Mutating a minibinder against a bacterial ATP-cone protein

The target is a bacterial ATP-cone domain-containing protein, and the sequence here may be just one domain of it. Its site is mostly helical, with some strand and loop, and combines a cluster of lysines and arginines with a stretch of aliphatic, aromatic and amide side chains.

Target sequence: MFKKIKKRDGRIVKFNQRKITDAIFKAGQETREFGLDISKKLSNKVLDRAKEIIRDDIPAVEQIQDIVETVLIESRYIKTAKAYIIYRDQHARIRDLKKTISLDLVDEYINNEDWRVNENSNMTYSLQGLNNHISSVISSHYWLYKIRN

The starting binder, 63 residues long: HLSKEEQSEIPSEKLQEVLAQVLEKFKAQFPNASEEDVNQVEFFLDDVYDYVMYKYDGRLANQ

Here is the predicted structure of the unmutated complex.
């Protein structure tokens, strides 16, 4: 079982199979080809195939996504494979731009707020501050890039 | 130097709940947002989750 995965920006984070299952599920629901039970089975096939093909202990997220597409096609869920490919491409084009800008603002908030020591050790206040900051970042980016253009 | 309670990280469940609230705020603020736009926000929030967890794990490991 993989323990870590390498994101597109080079970060190495915890491997989370639920993200794979949820992505397959969303695509299968969009096409109405399958539900959660089949999505879990397909997700397990993805992991089995990944263990066979990927020699590194830490897979790249792009390698996993390529395997998802192959598994969907081999399992004859062609409409869902097409939907997954389109969804993946749309997110790659836009996500990298928006996430790079937005993550810098989030990182600045986290690093400049002494939120864990300023609130009587109550992490709930820090999480509410983060909620407000991220909501503001999203609203500004969506307004700037989607509504004003 | 932080105490054990201050180093007692954000539970992943509470962070997920906060980010779900952010998504609901977005949907309420922009009720005409397309499914594609909502998916982009969800995807961004997933990366924020991973980033915050990465920063906390890295801080604990460096202490």
């Amino acid at each position: 079982m993989f323990k870590k995965i390498k994101k597109r920006d080079g970060r190495i984070v915890k491997f989370n199979q639920r993200k794979i299952t949820d992505a397959i599920f969303k695509a299968g629901q969009e096409t109405r080809e399958f539900g959660l039970d089949i999505s879990k089975k397909l997700s397990n096939k993805v992991l089995d195939r990944a263990k066979e093909i990927i020699r590194d202990d830490i897979p790249a997220v792009e390698q996993i996504q390529d395997i998802v597409e192959t598994v969907l096609i081999e399992s004859r869920y062609i409409k869902t494979a097409k939907a997954y490919i389109i969804y993946r491409d749309q997110h790659a084009r836009i996500r990298d731009l928006k996430k790079t800008i937005s993550l810098d603002l989030v990182d600045e908030y986290i690093n400049n707020e002494d939120w864990r020591v300023n609130e009587n050790s109550n992490m709930t206040y820090s999480l509410q501050g983060l909620n407000n900051h991220i909501s503001s970042v999203i609203s500004s980016h969506y307004w700037l890039y989607k509504i004003r253009n | 130097h932080l105490s054990k309670e201050e180093q007692s990280e954000i539970p992943s469940e509470k962070l997920q709940e906060v980010l779900a609230q952010v998504l609901e705020k977005f949907k309420a603020q922009f009720p005409n947002a397309s499914e594609e736009d909502v998916n982009q926000v969800e995807f961004f929030l997933d990366d924020v989750y991973d980033y915050v967890m990465y920063k906390y794990d890295g801080r604990l490991a460096n202490q």

Every structure and every effect on binding described here is computed, not measured. Each mutant is made from the incumbent, the best design so far, and compared with it. The first incumbent is the starting binder, which cannot be placed on the target with confidence.

With F26Y and A33V in the binder, the complex is predicted to be looser than with the incumbent. One mutation adds a hydroxyl in helix 1, and the other enlarges a loop residue. Neither design has a reliable pose, so contacts cannot explain the difference, and the starting binder stays.

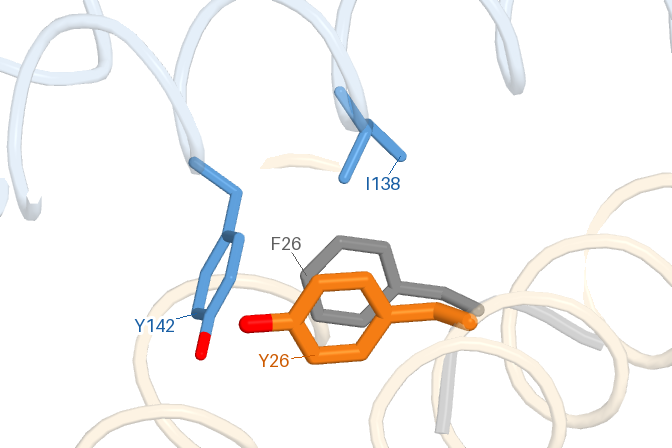
F26Y with target I138 and Y142, the old side chain in gray, the new one in orange and the target's residues in blue. In every panel, a dashed line is a polar contact in that particular model; the text goes by what most predictions agree on, which may be fewer bonds.

The V22E, F44L, R59I variant is expected to lose affinity for the target. It puts a charge on helix 1, while helix 2 loses an aromatic ring and a charge. Its placement remains uncertain, so no contact can be blamed, and the mutations are dropped.

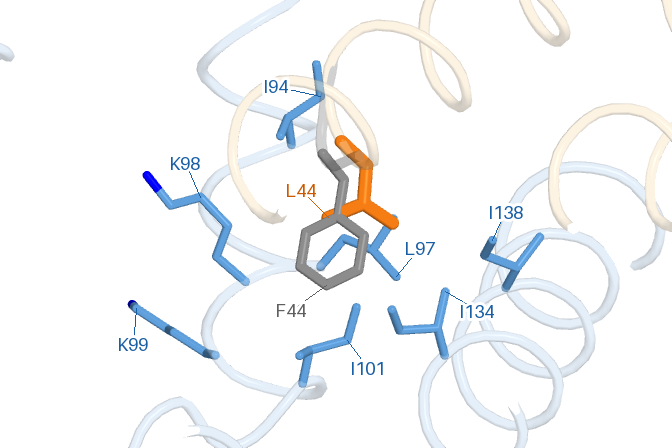
F44L with target I94, L97, K98, K99, I101, I134 and I138.

The binder is altered by P11H and V18E, and its modelled grip tightens. A credible pose now appears, with both new helix 1 residues against target L127. Binder E18 also lies against target Q128 and hydrogen-bonds to N131. Removing a proline may steady the helix, and glutamate can accept hydrogen bonds from amides as a valine side chain cannot, but the two effects are not separated. Both mutations are carried forward.

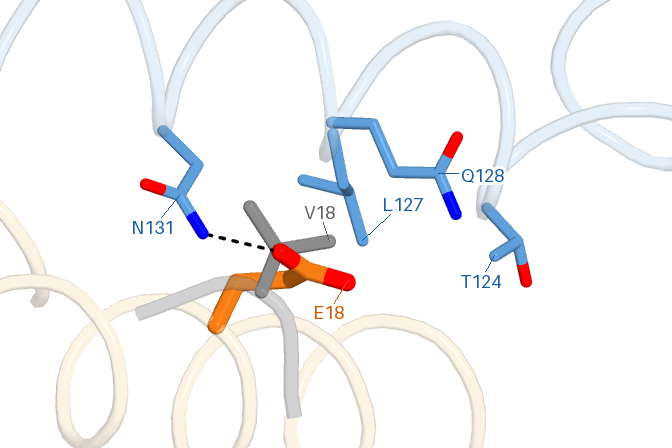
V18E with target T124, L127, Q128 and N131.

After Y49W, the binder shows a large predicted gain in affinity over the incumbent. The tyrosine, on helix 2, rested against target K19 alone, whereas tryptophan covers K14, N16 and K19. The broader ring probably suits the long aliphatic stems of these lysines. Elsewhere, binder S12 meets target K14, and binder Q16 and N39 gain hydrogen bonds to target N16 and Q90, respectively. The gain comes even though binder D46 loses its salt bridges to target K7 and K19. W49 joins the incumbent.

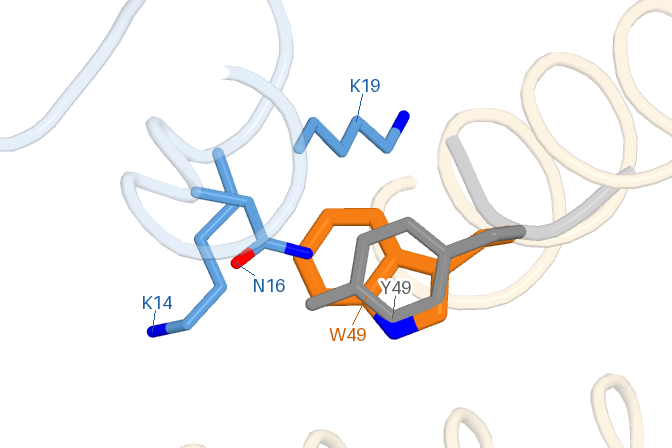
Y49W with target K14, N16 and K19.

The complex bearing N39Q and R59I, both in binder helix 2, is computed to be looser than the incumbent's. Binder Q39 keeps the contacts with target Y87 and Q90 but loses the hydrogen bond to K26. Binder I59 still touches target W115, but cannot make arginine's hydrogen bond to the I110 backbone. Either mutation could be responsible, and neither is kept.

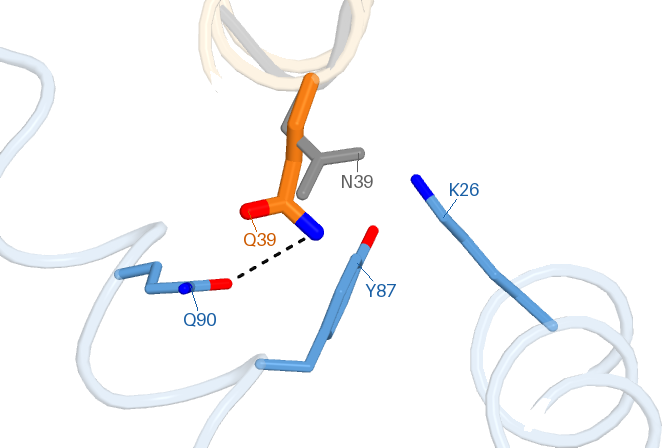
N39Q with target K26, Y87 and Q90.

The H11N variant is predicted to lose a great deal of affinity. Histidine lay across target M123 and L127, while asparagine reaches only M123. Nearby, binder S8 and S12 let go of target K14, and binder Q16 loses its hydrogen bond to target N16. The ring seems to help seat this whole part of helix 1, and H11 stays.

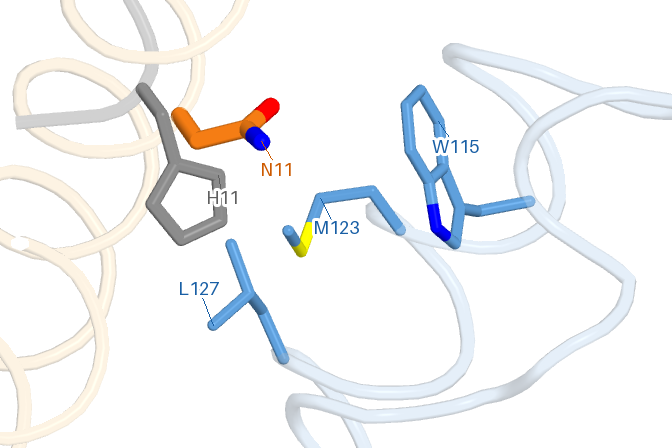
H11N with target W115, M123 and L127.

The binder is altered by E18K and F44V, which greatly loosens its predicted grip. With the charge reversed, binder K18 hydrogen-bonds to target Q128 and abandons N131. On helix 2, the small V44 touches target I94, where phenylalanine met I138. Binder H11 also comes away from target M123 and L127, suggesting a shifted pose that a new salt bridge from binder D47 to target K7 does not redeem. The pair is discarded.

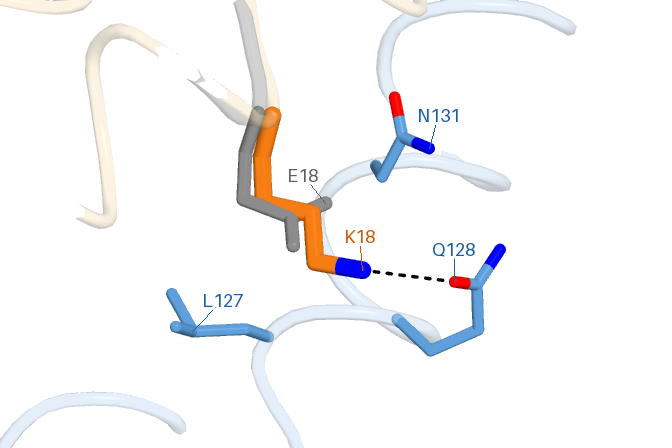
E18K with target L127, Q128 and N131, the old binder superimposed on the new pose.

After Y56A and Q63Y, the binder shows a large computed loss in affinity relative to the incumbent. Binder Y56, on helix 2, was nestled against target W115, V117 and M123, while the terminal Q63 only grazed target V117. The mutant has no dependable pose. Losing the Y56 ring is the likelier cause, though it is not tested alone, and the incumbent stands.

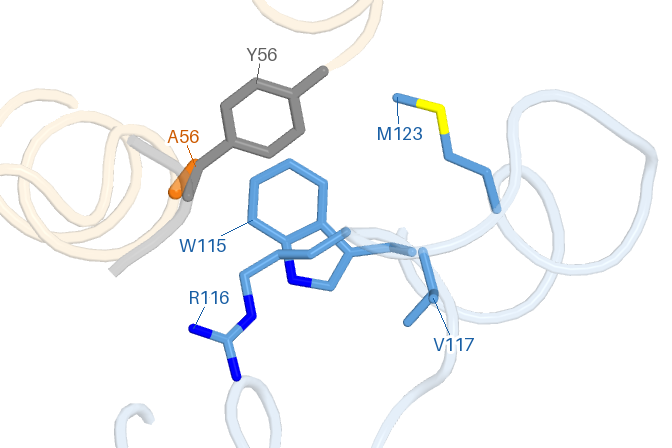
Y56A with target W115, R116, V117 and M123.

With E13Y, E36K and D47P in the binder, the complex is predicted to be far looser. Binder E13 and E36 only brushed target R18 and R93, respectively, but binder D47 formed a salt bridge with target R11. Proline removes that charge and may distort the middle of helix 2, which could explain why the mutant can no longer be placed reliably. The other mutations may contribute, and all are dropped.

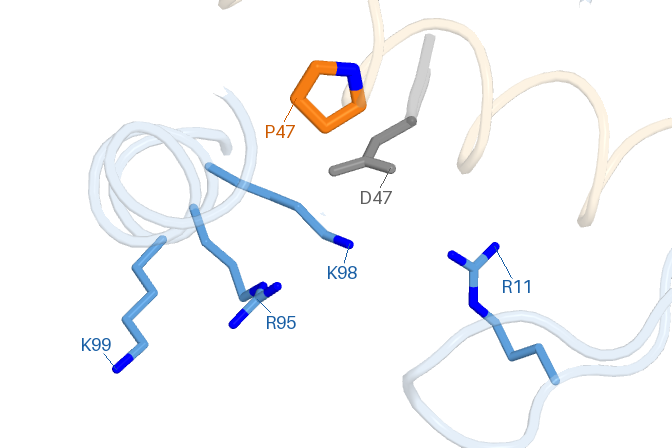
D47P with target R11, R95, K98 and K99.

The E13D, E42R variant is expected to lose affinity. Binder position 13 stays at the fringe of target R18. Binder E42, on helix 2, had a salt bridge to target K26 and a hydrogen bond to Y87; arginine lies against both but brings a positive charge beside the lysine. That mismatch plausibly contributes, even though binder E35 takes over the salt bridge. The incumbent is unchanged.

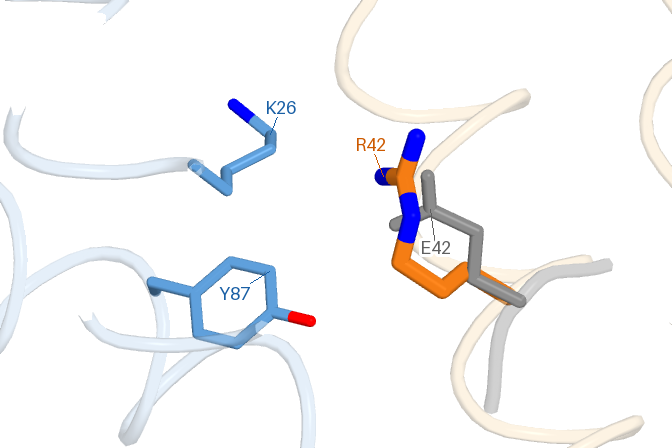
E42R with target K26 and Y87.

The binder is altered by F26Y, this time alone, and its modelled grip loosens. Either ring sits against target I138 and Y142, so the direct contacts do not explain the loss. Around it, binder D37 loses target Y142 and binder V22 loses target S135, while binder K25 and F30 gain contacts. Perhaps the hydroxyl is awkward in this largely nonpolar spot. Phenylalanine stays.

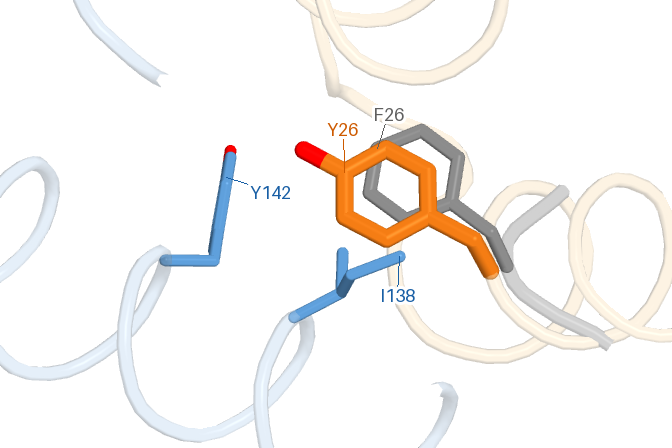
F26Y with target I138 and Y142.

After K25H and E42M, the binder shows a large predicted loss in affinity. Binder K25 reached from helix 1 to hydrogen-bond with target N131 and N132, whereas the shorter histidine merely skims S135. Binder Q21 loses its bond to target N131 as well. Methionine at binder position 42 still lies against target K26 and Y87, but without the salt bridge or hydrogen bond. Losing polar contacts on both helices may account for the size of the drop, and neither mutation is kept.

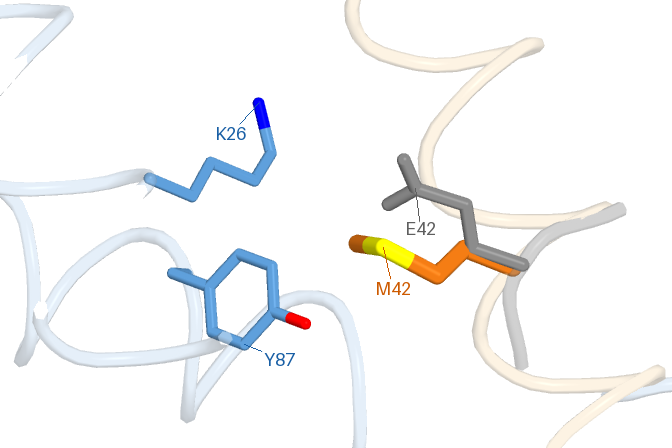
E42M with target K26 and Y87.

The complex bearing binder mutation H11G is computed to be far looser than the incumbent's. Glycine makes no lasting contact where histidine met target M123 and L127, and binder Y56 also slips off target M123. Glycine may weaken the helix, but together with H11N the result suggests that a side chain must fill this space. H11 again stays.

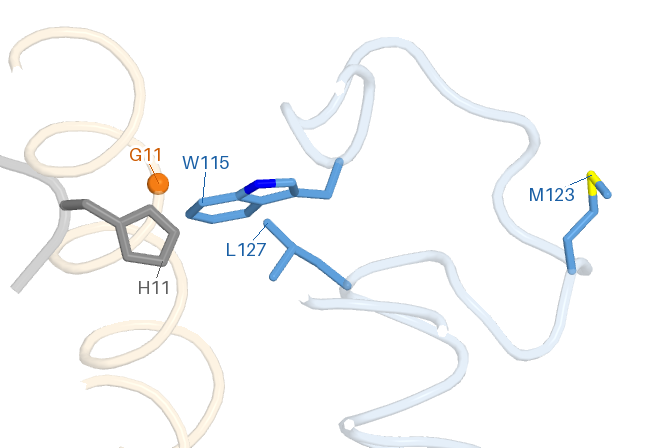
H11G with target W115, M123 and L127.

The S12Q, E13D variant is predicted to lose affinity heavily. Binder S12 fitted against target K14, which the longer glutamine hardly contacts, and binder D13 loses the faint touch with target R18. The hydrogen bonds from binder Q16 to target N16 and binder D46 to target K19 go too, although the latter pair gains a salt bridge. A small residue at position 12 may let helix 1 sit closer, but E13D could share the blame. Both are dropped.

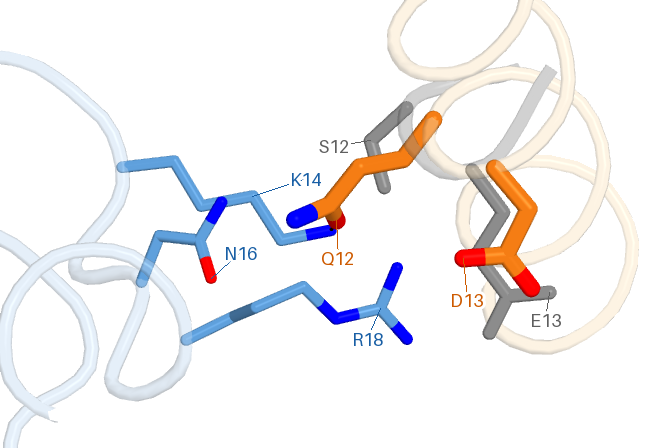
S12Q and E13D with target K14, N16 and R18.

The binder is altered by R59P, and its computed grip becomes much looser. Arginine lay on target W115 and bonded to the I110 backbone, while proline makes no stable contact. Binder H11, E18 and Y56 also lose packing, against target L127, N131 and M123, respectively. Such scattered losses suggest that proline disturbs the end of helix 2 and shifts the binder. The incumbent stands.

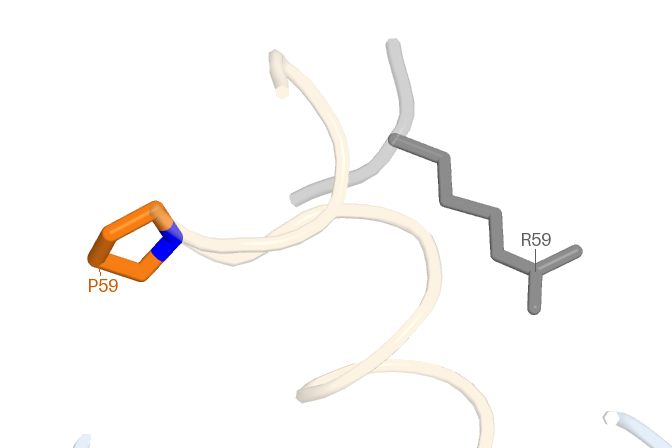
R59P, with the old binder superimposed on the new pose and no target residue near enough to draw.

After K14R and Q40A, the binder shows roughly the same predicted affinity as the incumbent. Binder K14 only grazed target T124 and L127, and arginine now hydrogen-bonds to T124. Binder Q40 had a glancing contact with target K98, and alanine is similarly marginal beside I94 and K98. An exposed hydrogen bond may be worth little in competition with water, or the two mutations may cancel. Neither is carried forward.

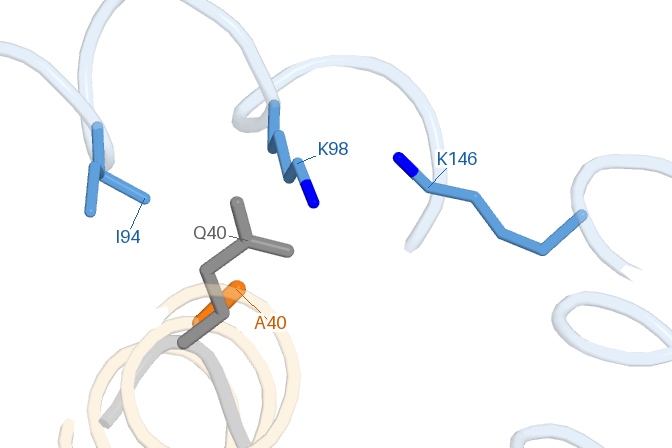
Q40A with target I94, K98 and K146.

With D37N, F43L and R59M, all in binder helix 2, the complex is predicted to be tighter than with the incumbent. Binder N37 gives up a hydrogen bond to target Y142 and a salt bridge to K146, and rests against Y142 and Y145. At binder position 43, phenylalanine touched target Y87, Q90 and H91, while leucine sits farther along that helix, on H91, I94 and R95. Binder M59 trades target I110 and W115 for R116. Binder K25, F30 and E35 also pick up target S135, W143 and Q90, respectively. A better overall fit may outweigh the lost polar bonds, but no single mutation can take the credit. All three are kept.

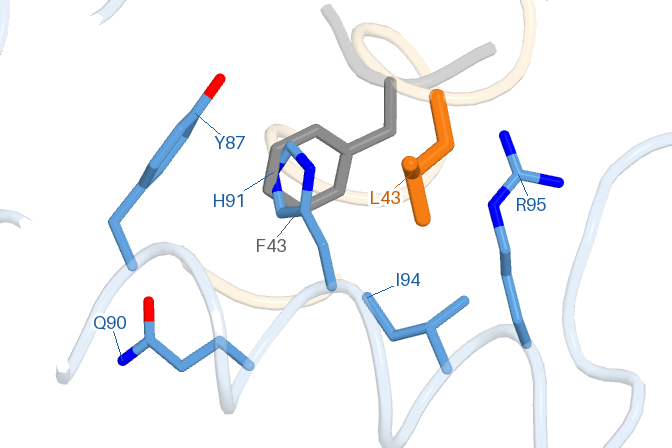
F43L with target Y87, Q90, H91, I94 and R95.

This last mutant is the best design of the run. It carries P11H, V18E, D37N, F43L, Y49W and R59M, has a confidently modelled interface, and is predicted to bind far better than the starting binder.

Final sequence: HLSKEEQSEIHSEKLQEELAQVLEKFKAQFPNASEENVNQVELFLDDVWDYVMYKYDGMLANQ

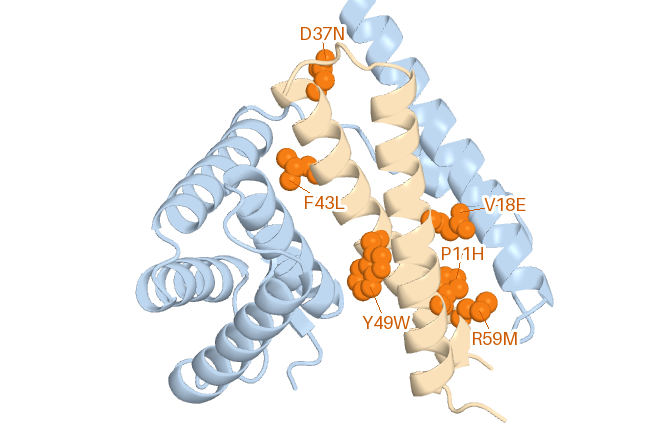
The whole final complex, with the target in pale blue, the binder in pale orange and the side chains that differ from the start as orange spheres.

The predictions favor a binder that engages this target with both helices. On helix 1, single mutations support histidine at position 11, spanning target M123 and L127, and phenylalanine over tyrosine at 26, against target I138 and Y142. Combined mutations point, less firmly, to long polar side chains such as binder E18 and K25 around target N131, and to a small residue at binder position 12.

On helix 2, the clearest preference is for tryptophan at 49, across target K14, N16 and K19. In the final model, binder E42 pairs with target K26, and binder D46, D47 and D50 face the basic patch of target K7, R11, K19 and R95, which argues for acids there. Binder F44 sits among the target's aliphatic residues and binder Y56 against target W115 and V117; both rings appear worth keeping, although neither is mutated alone. Binder N37, L43 and M59 are favored as a set. The predictions argue against proline in helix 2, smaller side chains at binder positions 11, 44 and 56, and charge reversals at 18 and 42, with the firmest evidence against shrinking H11 or placing proline at 59.